Side-chain changes in a minibinder against the flagellar secretion chaperone FliS

Target, bacterial FliS: MVNAAYAVNAYTQTKVTTAYNPVDLIIMLYDGATDFLEKAATAIKMKEVVVKIKYIDKTMAIIEELLKALNFEVGGEIALNLQNLYLHMMRELVLANAKNDINKINHVISLLRNLREAWVQIRNQV

Starting binder, 94 residues: SKPMRKALKEVAKDADPEDVKELEELLKKAEENPEFGIEFLLKFTILMIRLAAIIYNAAKDSPEETERKLEKFRKDVKKAIKELKEILEKIEAQ

The predicted pose of the binder on its target:
């Protein structure tokens, strides 16, 4: 029988030293990434190259932490799907940075917001 | 892809059979078109996460509450199919 909790299991093997629910930490990371990407998009509009690079790099670091936290042995297909989505986001951000492409930044923000809502629903039910 | 097809079989246990057939057809389109593939992957991953939460909470929820959540999940599947078909049409019109 497939583990009914395998969505939560994609991250539950990561030890958390705070009182926060592991799902709350994921949501906070998504919010941080979205916030940094909004700042990167503004920096592109303002032609502030150093600021753009700073916030894209901070976003990339958050996505790398989300990738490292995935547990493929327990998380199964959800972990694989999340990995593919995160790698896609990273590829889009590399191109966004090279081409100053705000549409690609907004695409990644949209993906993060959609996934965030799924985690919020889990938080309310677990 | 084979991992996605395995995942689709897990969703099929709690989705309407006609919707499962629709998802299988959309998966074939996703395998043919990388842009649509990302949209399919997003919507399907969200469905999997939602279903997993319902099953996880089934031990704490009453049978009636679990069934209400599963009914909503089936509606979420239909909505995802509709949205994916609209997205596919836009991509193919390019």
């Amino acid at each position: 029988m497939v583990n009914a909790a395998y969505a939560v299991n994609a991250y539950t093997q990561t030890k958390v030293t705070t009182a926060y629910n592991p799902v709350d930490l994921i949501i906070m990371l998504y919010d941080g990434a979205t916030d940094f990407l909004e700042k990167a998009a503004t920096a592109i509009k303002m032609k502030e190259v150093v600021v753009k690079i700073k916030y894209i790099d901070k976003t990339m670091a958050i996505i790398e932490e989300l990738l490292k936290a995935l547990n493929f042995e327990v998380g199964g297909e959800i972990a694989l799907n999340l990995q593919n989505l995160y790698l896609h986001m990273m590829r889009e951000l590399v191109l966004a940075n090279a081409k100053n492409d705000i549409n690609k930044i907004n695409h990644v923000i949209s993906l993060l917001r959609n996934l965030r809502e799924a985690w919020v629903q889990i938080r309310n039910q677990v | 892809s084979k991992p996605m097809r395995k995942a689709l079989k897990e969703v099929a246990k709690d989705a309407d059979p006609e919707d499962v057939k629709e998802l299988e057809e959309l998966l074939k389109k996703a395998e043919e078109n990388p842009e649509f593939g990302i949209e399919f992957l997003l919507k399907f991953t969200i469905l999997m996460i939602r279903l997993a939460a319902i099953i996880y909470n089934a031990a704490k929820d009453s049978p009636e509450e679990t069934e209400r959540k599963l009914e909503k999940f089936r509606k979420d599947v239909k909505k995802a199919i509709k949205e994916l078909k609209e997205i596919l049409e836009k991509i193919e019109a390019q």

The site was a mostly helical face of FliS. It combined nonpolar residues (I78, L82, L85, L111, L115, A118, I122) with polar ones (E77, N81, N84, H88, N114, Q121, Q125). The binder laid its third helix along this face, from I38 to N57, and its T45 hydrogen bonded to the target's N81. Its first helix touched the target's E77 and N-terminus.

All structures and effects on binding here were computed, and none was measured. Each step was compared with the parent sequence, meaning the best design up to that point.

Step 1. I49E/Y56M/N57T was expected to hurt binding badly. In the parent, binder I49 sat among target A7, I78, A118 and I122, Y56 touched A5 and V126, and N57 hydrogen bonded to the backbone of Q125. The variant had no reliable binding pose. Burying a carboxylate among nonpolar groups is costly, so I49E was the likeliest cause, though it was not tested alone.

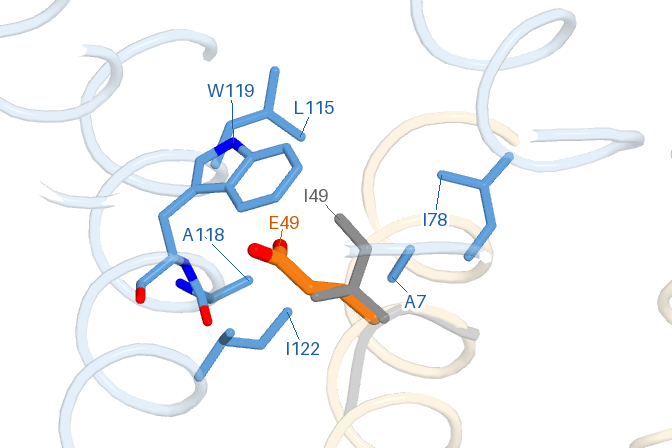
I49E laid onto the parent's pose near target I78, A118 and I122, with the old side chain gray, the new one orange and target residues blue. Only one of the repeated predictions is pictured each time, with dashes for its possible hydrogen bonds; the text follows the consensus of the predictions, so the two can differ.

Step 2. For L42I/I55A/N57D, the prediction was a large loss. Binder L42 had rested against target L111, N114 and L115, and I55 against A4. Isoleucine branches closer to the backbone than leucine, alanine shortens the reach, and aspartate lacks the side-chain hydrogen bond donor of N57. Any of these could have contributed, and the complex was too uncertain to tell.

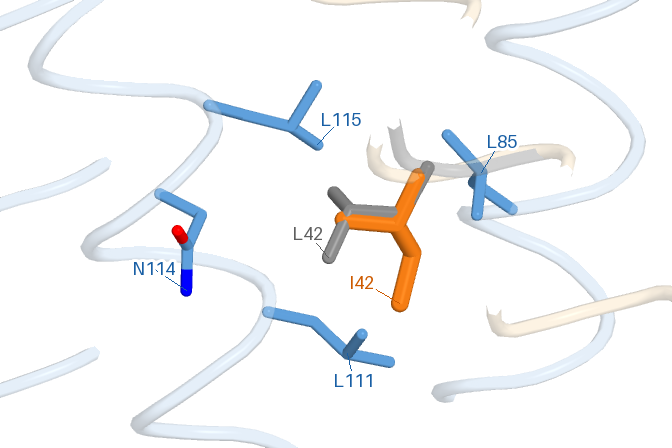
L42I laid onto the parent's pose, with target L85, L111, N114 and L115.

Step 3. K6E was expected to make no real difference. Binder K6, on the first helix, only grazed target E77. The glutamate put a like charge near E77, and binder I49 and I55 lost their contacts with target A7 and A4. These peripheral contacts apparently mattered little. The parent was kept.

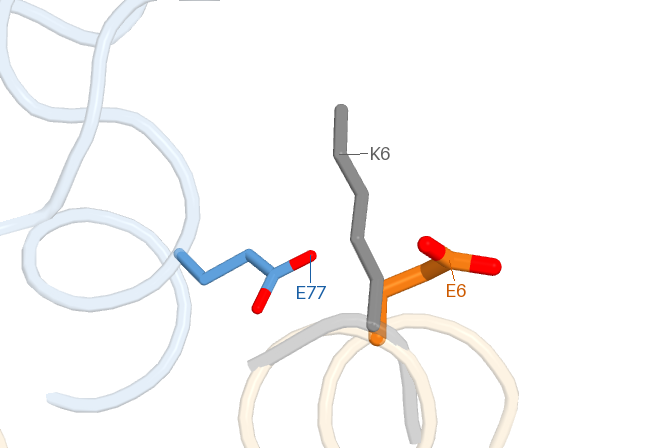
K6E beside target E77.

Step 4. L42F alone was expected to hurt severely. Where leucine had fitted against target L111, N114 and L115, phenylalanine gave no trustworthy pose. Both are hydrophobic, which suggested that this spot selected for shape and could not accommodate a broad, rigid ring.

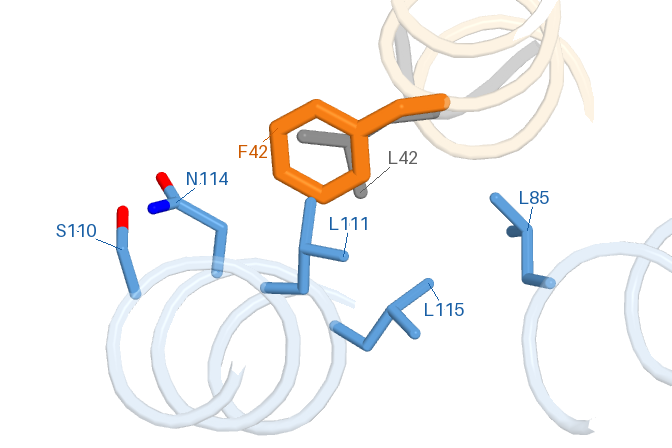
L42F among target L85, L111, N114 and L115.

Step 5. A steep drop in predicted binding followed I46L. Binder I46 had lain against target N114 and A118, and the leucine variant could not be placed with confidence. The two side chains have essentially the same volume, so the position of the branch probably mattered against this part of the target helix.

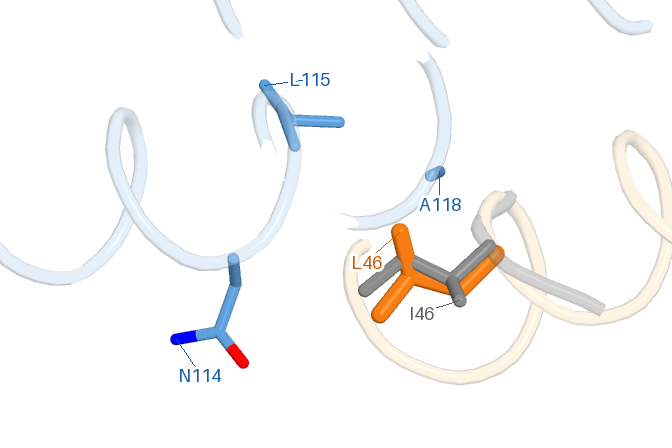
I46L next to target N114, L115 and A118.

Step 6. I54T/N57W was expected to hurt. Binder I54 only brushed target Q125, while N57 lay against that residue and hydrogen bonded to its backbone. The variant's pose was uncertain. Replacing a small amide with a bulky indole may have disrupted that bond, but I54T could also have played a part.

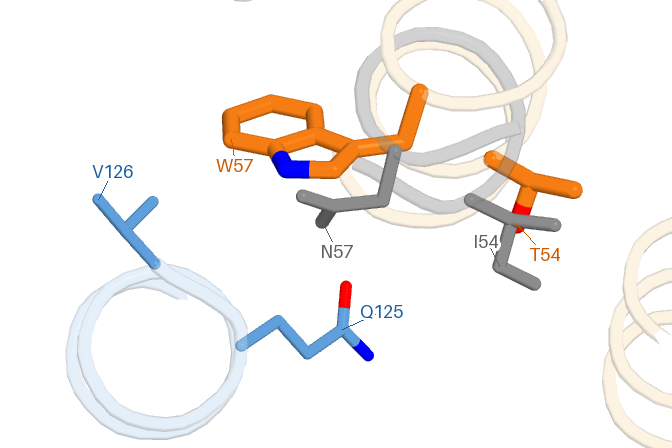
I54T/N57W near target Q125 and V126.

Step 7. With I38E, modelled binding fell sharply. Binder I38 had leaned on target H88 at one end of the interface, and no dependable pose remained with glutamate there. Although histidine is polar, its ring offers a flat packing surface, which a nonpolar side chain probably covered better than a charged one.

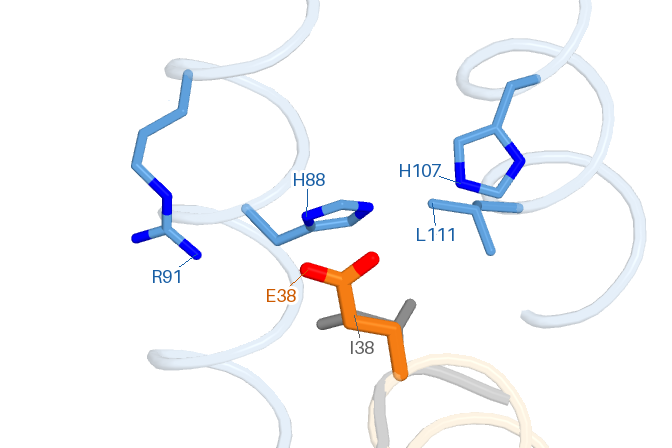
I38E with target H88, R91, H107 and L111.

Step 8. E39K/I49S/Y56F was expected to do considerable harm. Binder E39 had hardly reached target H107, and Y56F removed only a hydroxyl from the residue touching A5 and V126. I49S, however, put a small polar group where isoleucine had bridged target I78, A118 and I122. An underfilled hydrophobic patch was a plausible explanation, though the changes were not separated and the pose was unreliable.

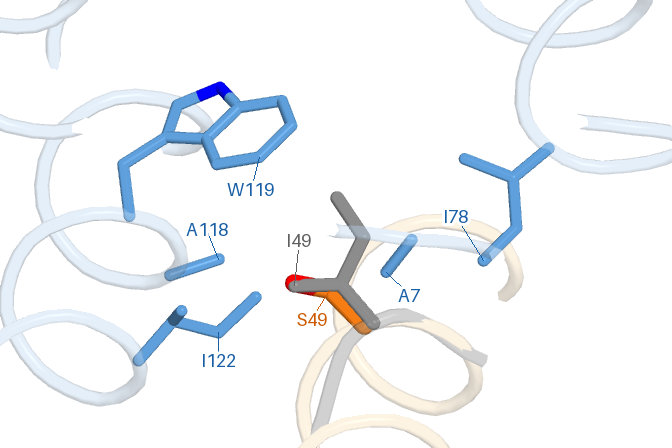
I49S laid onto the parent's pose, with target A7, I78, A118, W119 and I122.

Step 9. L42M was predicted to weaken binding, though less drastically than L42F. Methionine also left no convincing pose against target L111, N114 and L115. It is flexible and close to leucine in size, but unbranched, which again pointed to a preference for leucine's particular shape.

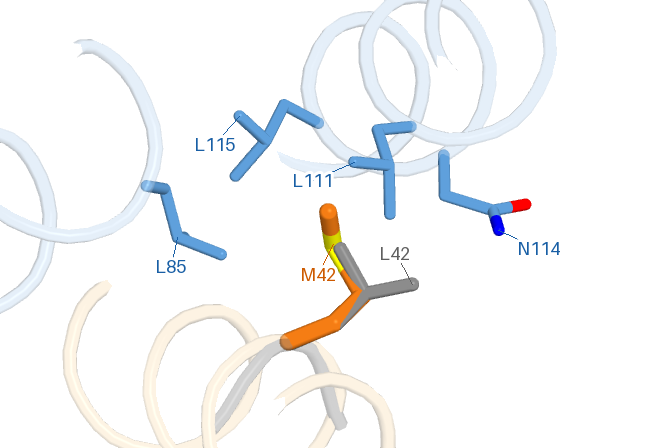
L42M facing target L85, L111, N114 and L115.

Step 10. The pair L42I/R50Q was expected to hurt. It altered both the binder's leucine against target L111 and L115 and its arginine that hydrogen bonded to Q121, and the resulting pose was doubtful. A poorer fit at 42 would agree with the other substitutions there, but the shorter, neutral side chain at 50 could have shared the blame.

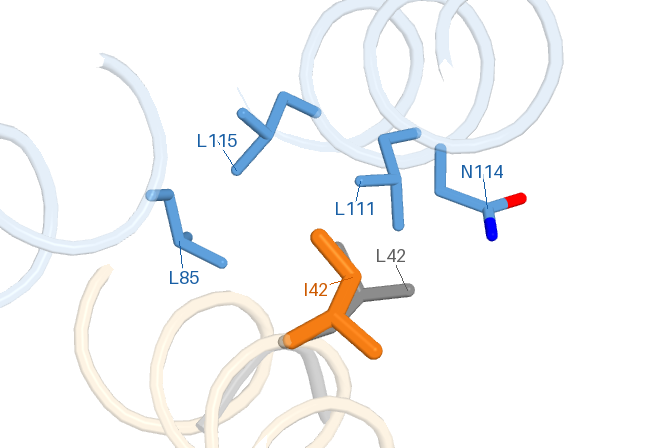
L42I against target L85, L111, N114 and L115.

Step 11. E10L/L41E/N57Y came out far below the parent in predicted binding. Binder E10 had touched target V2, L41 had covered N81, N84 and L85, and N57 had bonded to Q125. No credible pose was found. A new charge against L85 seemed particularly unfavorable, although the other changes could not be ruled out.

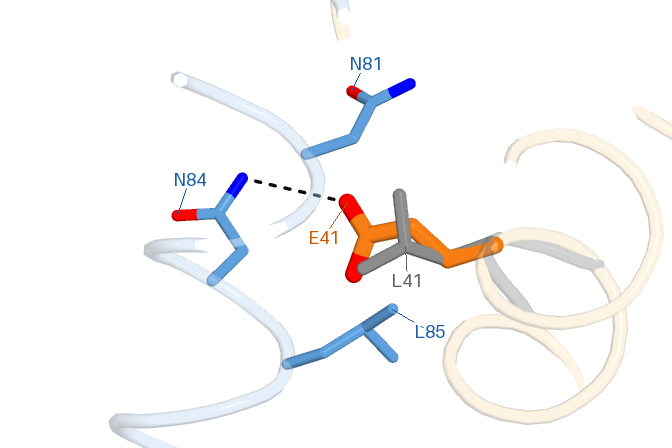
L41E beside target N81, N84 and L85.

Step 12. M48I was expected to hurt a great deal. Binder M48 had extended over target E77 and I78, whereas the isoleucine variant had no well-defined placement. A shorter side chain with a branch next to the backbone presumably could not follow the same path as the slender, flexible methionine.

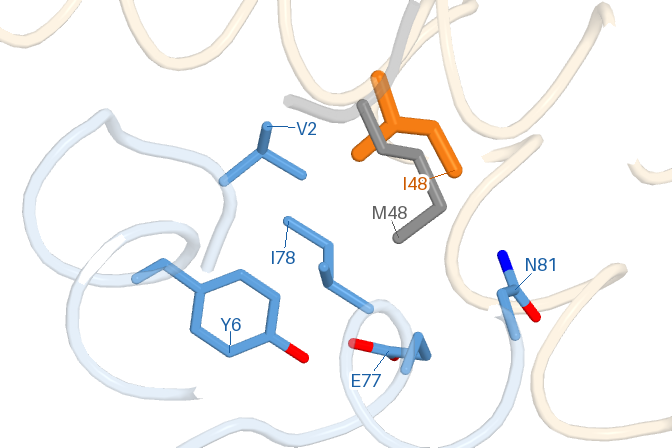
M48I near target E77, I78 and N81.

Step 13. R50K was expected to help. Like the arginine, the binder's lysine hydrogen bonded to target Q121, but it also packed against that residue. Further along the helix, binder I38 gained a contact with target L111. The slimmer side chain may have let the helix settle more closely while keeping a positive charge and a donor. This became the parent sequence.

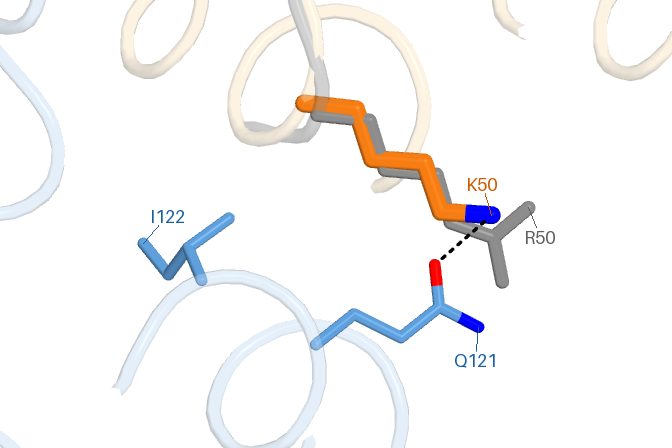
R50K with target Q121 and I122.

Step 14. K6F/L41A brought a large predicted loss. Binder K6 had been marginal to target E77, whereas L41 had spanned N81, N84 and L85. The variant could not be positioned reliably. Since position 6 had tolerated glutamate, the missing bulk at 41 was the stronger suspect, though phenylalanine at 6 was never tested alone.

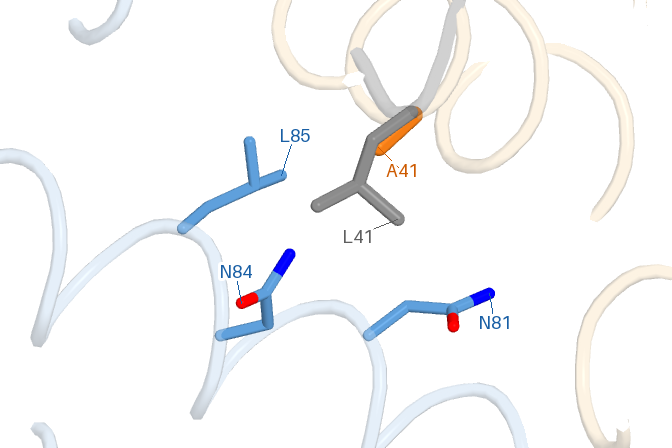
L41A opposite target N81, N84 and L85.

Step 15. On its own, A53L was expected to hurt. Binder A53 had touched target I122, but the leucine lay against Q125 instead. Binder I49 gained target A118 and lost W119, T45 lost L85, and K50 lost its hydrogen bond to Q121. In this background, the extra bulk seemed to shift the helix at the expense of existing contacts.

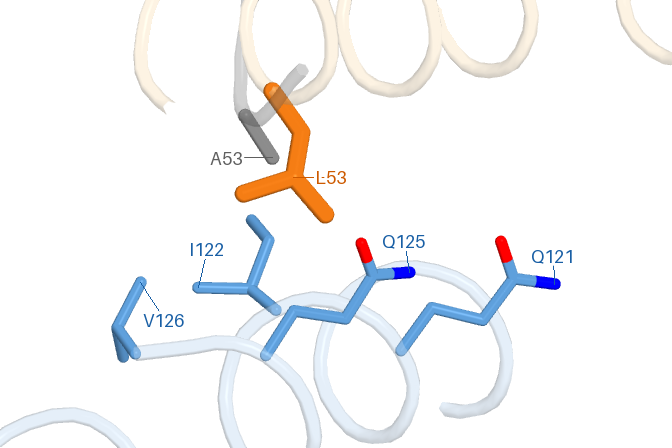
A53L near target Q121, I122, Q125 and V126.

Step 16. P3H/R5K/A53L was expected to help binding. Binder P3 had scarcely met target E77, whereas histidine hydrogen bonded to E77 and N81 and packed against E77 and L80. Position 5 made no lasting target contact before or after. L53 now reached both I122 and Q125, although binder I49 again lost W119.

Because A53L alone had been unfavorable, the gain evidently depended on the first-helix changes. H3 was the likelier contributor, since its ring offers hydrogen bonding that proline cannot, but it was not isolated from R5K. All three changes entered the parent sequence.

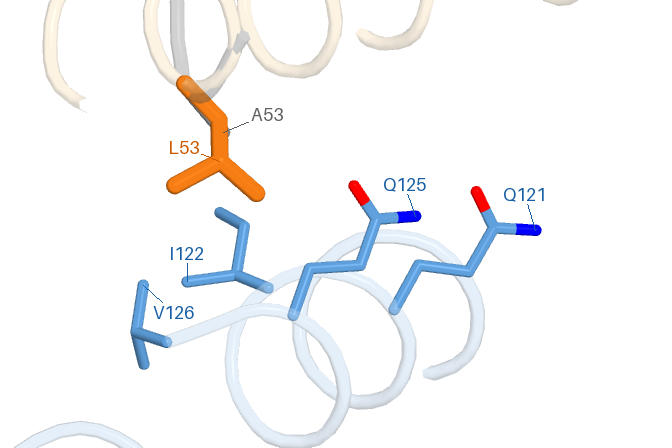
A53L, in the P3H/R5K background, with target Q121, I122, Q125 and V126.

Step 17. Predicted binding improved with E39Q/I55A. Binder position 39 only skimmed target H107 with either side chain, and position 55 had no persistent target contact in this parent or the variant. Binder Y56 regained a contact with target V126. The changed residues' own contacts did not explain the gain, so the effect may have been indirect. Both changes were kept.

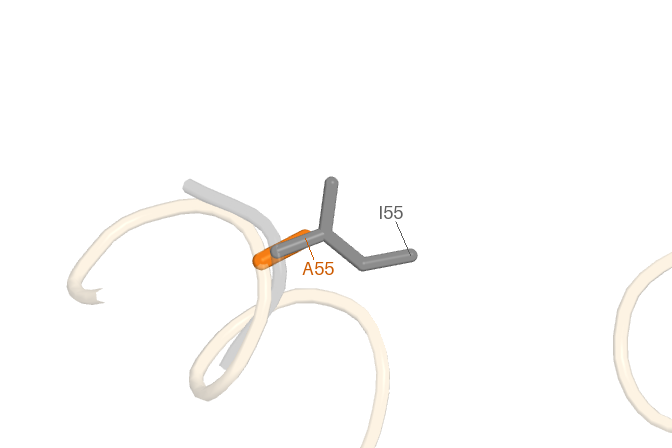
I55A, with no target residue close enough to be drawn.

The best design carried P3H/R5K/E39Q/R50K/A53L/I55A. It had a confidently modelled interface and was expected to bind far better than the starting binder.

Final binder: SKHMKKALKEVAKDADPEDVKELEELLKKAEENPEFGIQFLLKFTILMIKLALIAYNAAKDSPEETERKLEKFRKDVKKAIKELKEILEKIEAQ

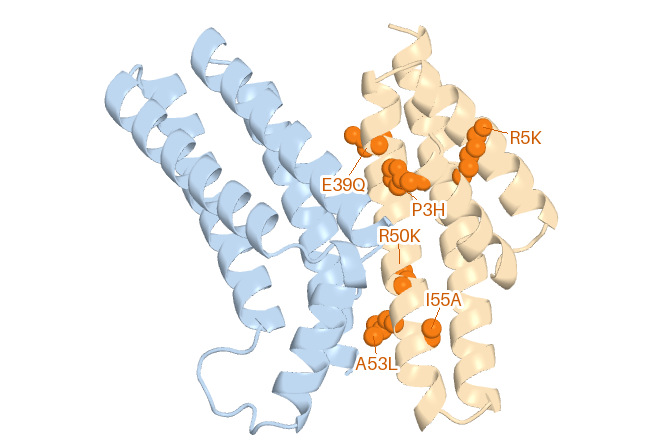
The final complex, with the target pale blue, the binder pale orange and side chains that differ from the start as orange spheres.

Against FliS, the predictions favored a closely fitted, largely nonpolar stripe along the binder's third helix. Single changes supported I38 against target H88 and L111, L42 against L111, N114 and L115, I46 against N114, and M48 across E77 and I78. Combined changes gave weaker support for L41 over N81, N84 and L85, and for I49 among I78, A118 and I122.

Polar contacts accompanied that stripe. Binder H3 and the untested T45 hydrogen bonded to target N81, and N57 to the backbone of Q125. Lysine was preferred over arginine at 50, although its bond to Q121 did not persist in the final model. Leucine at 53, against I122 and Q125, was part of a predicted gain only alongside P3H/R5K.

The predictions argued against putting charges or small side chains at the stripe's large nonpolar positions, and against assuming that one hydrophobic residue could stand in for another at 42, 46 or 48. The room for change lay mainly around the edges of the interface.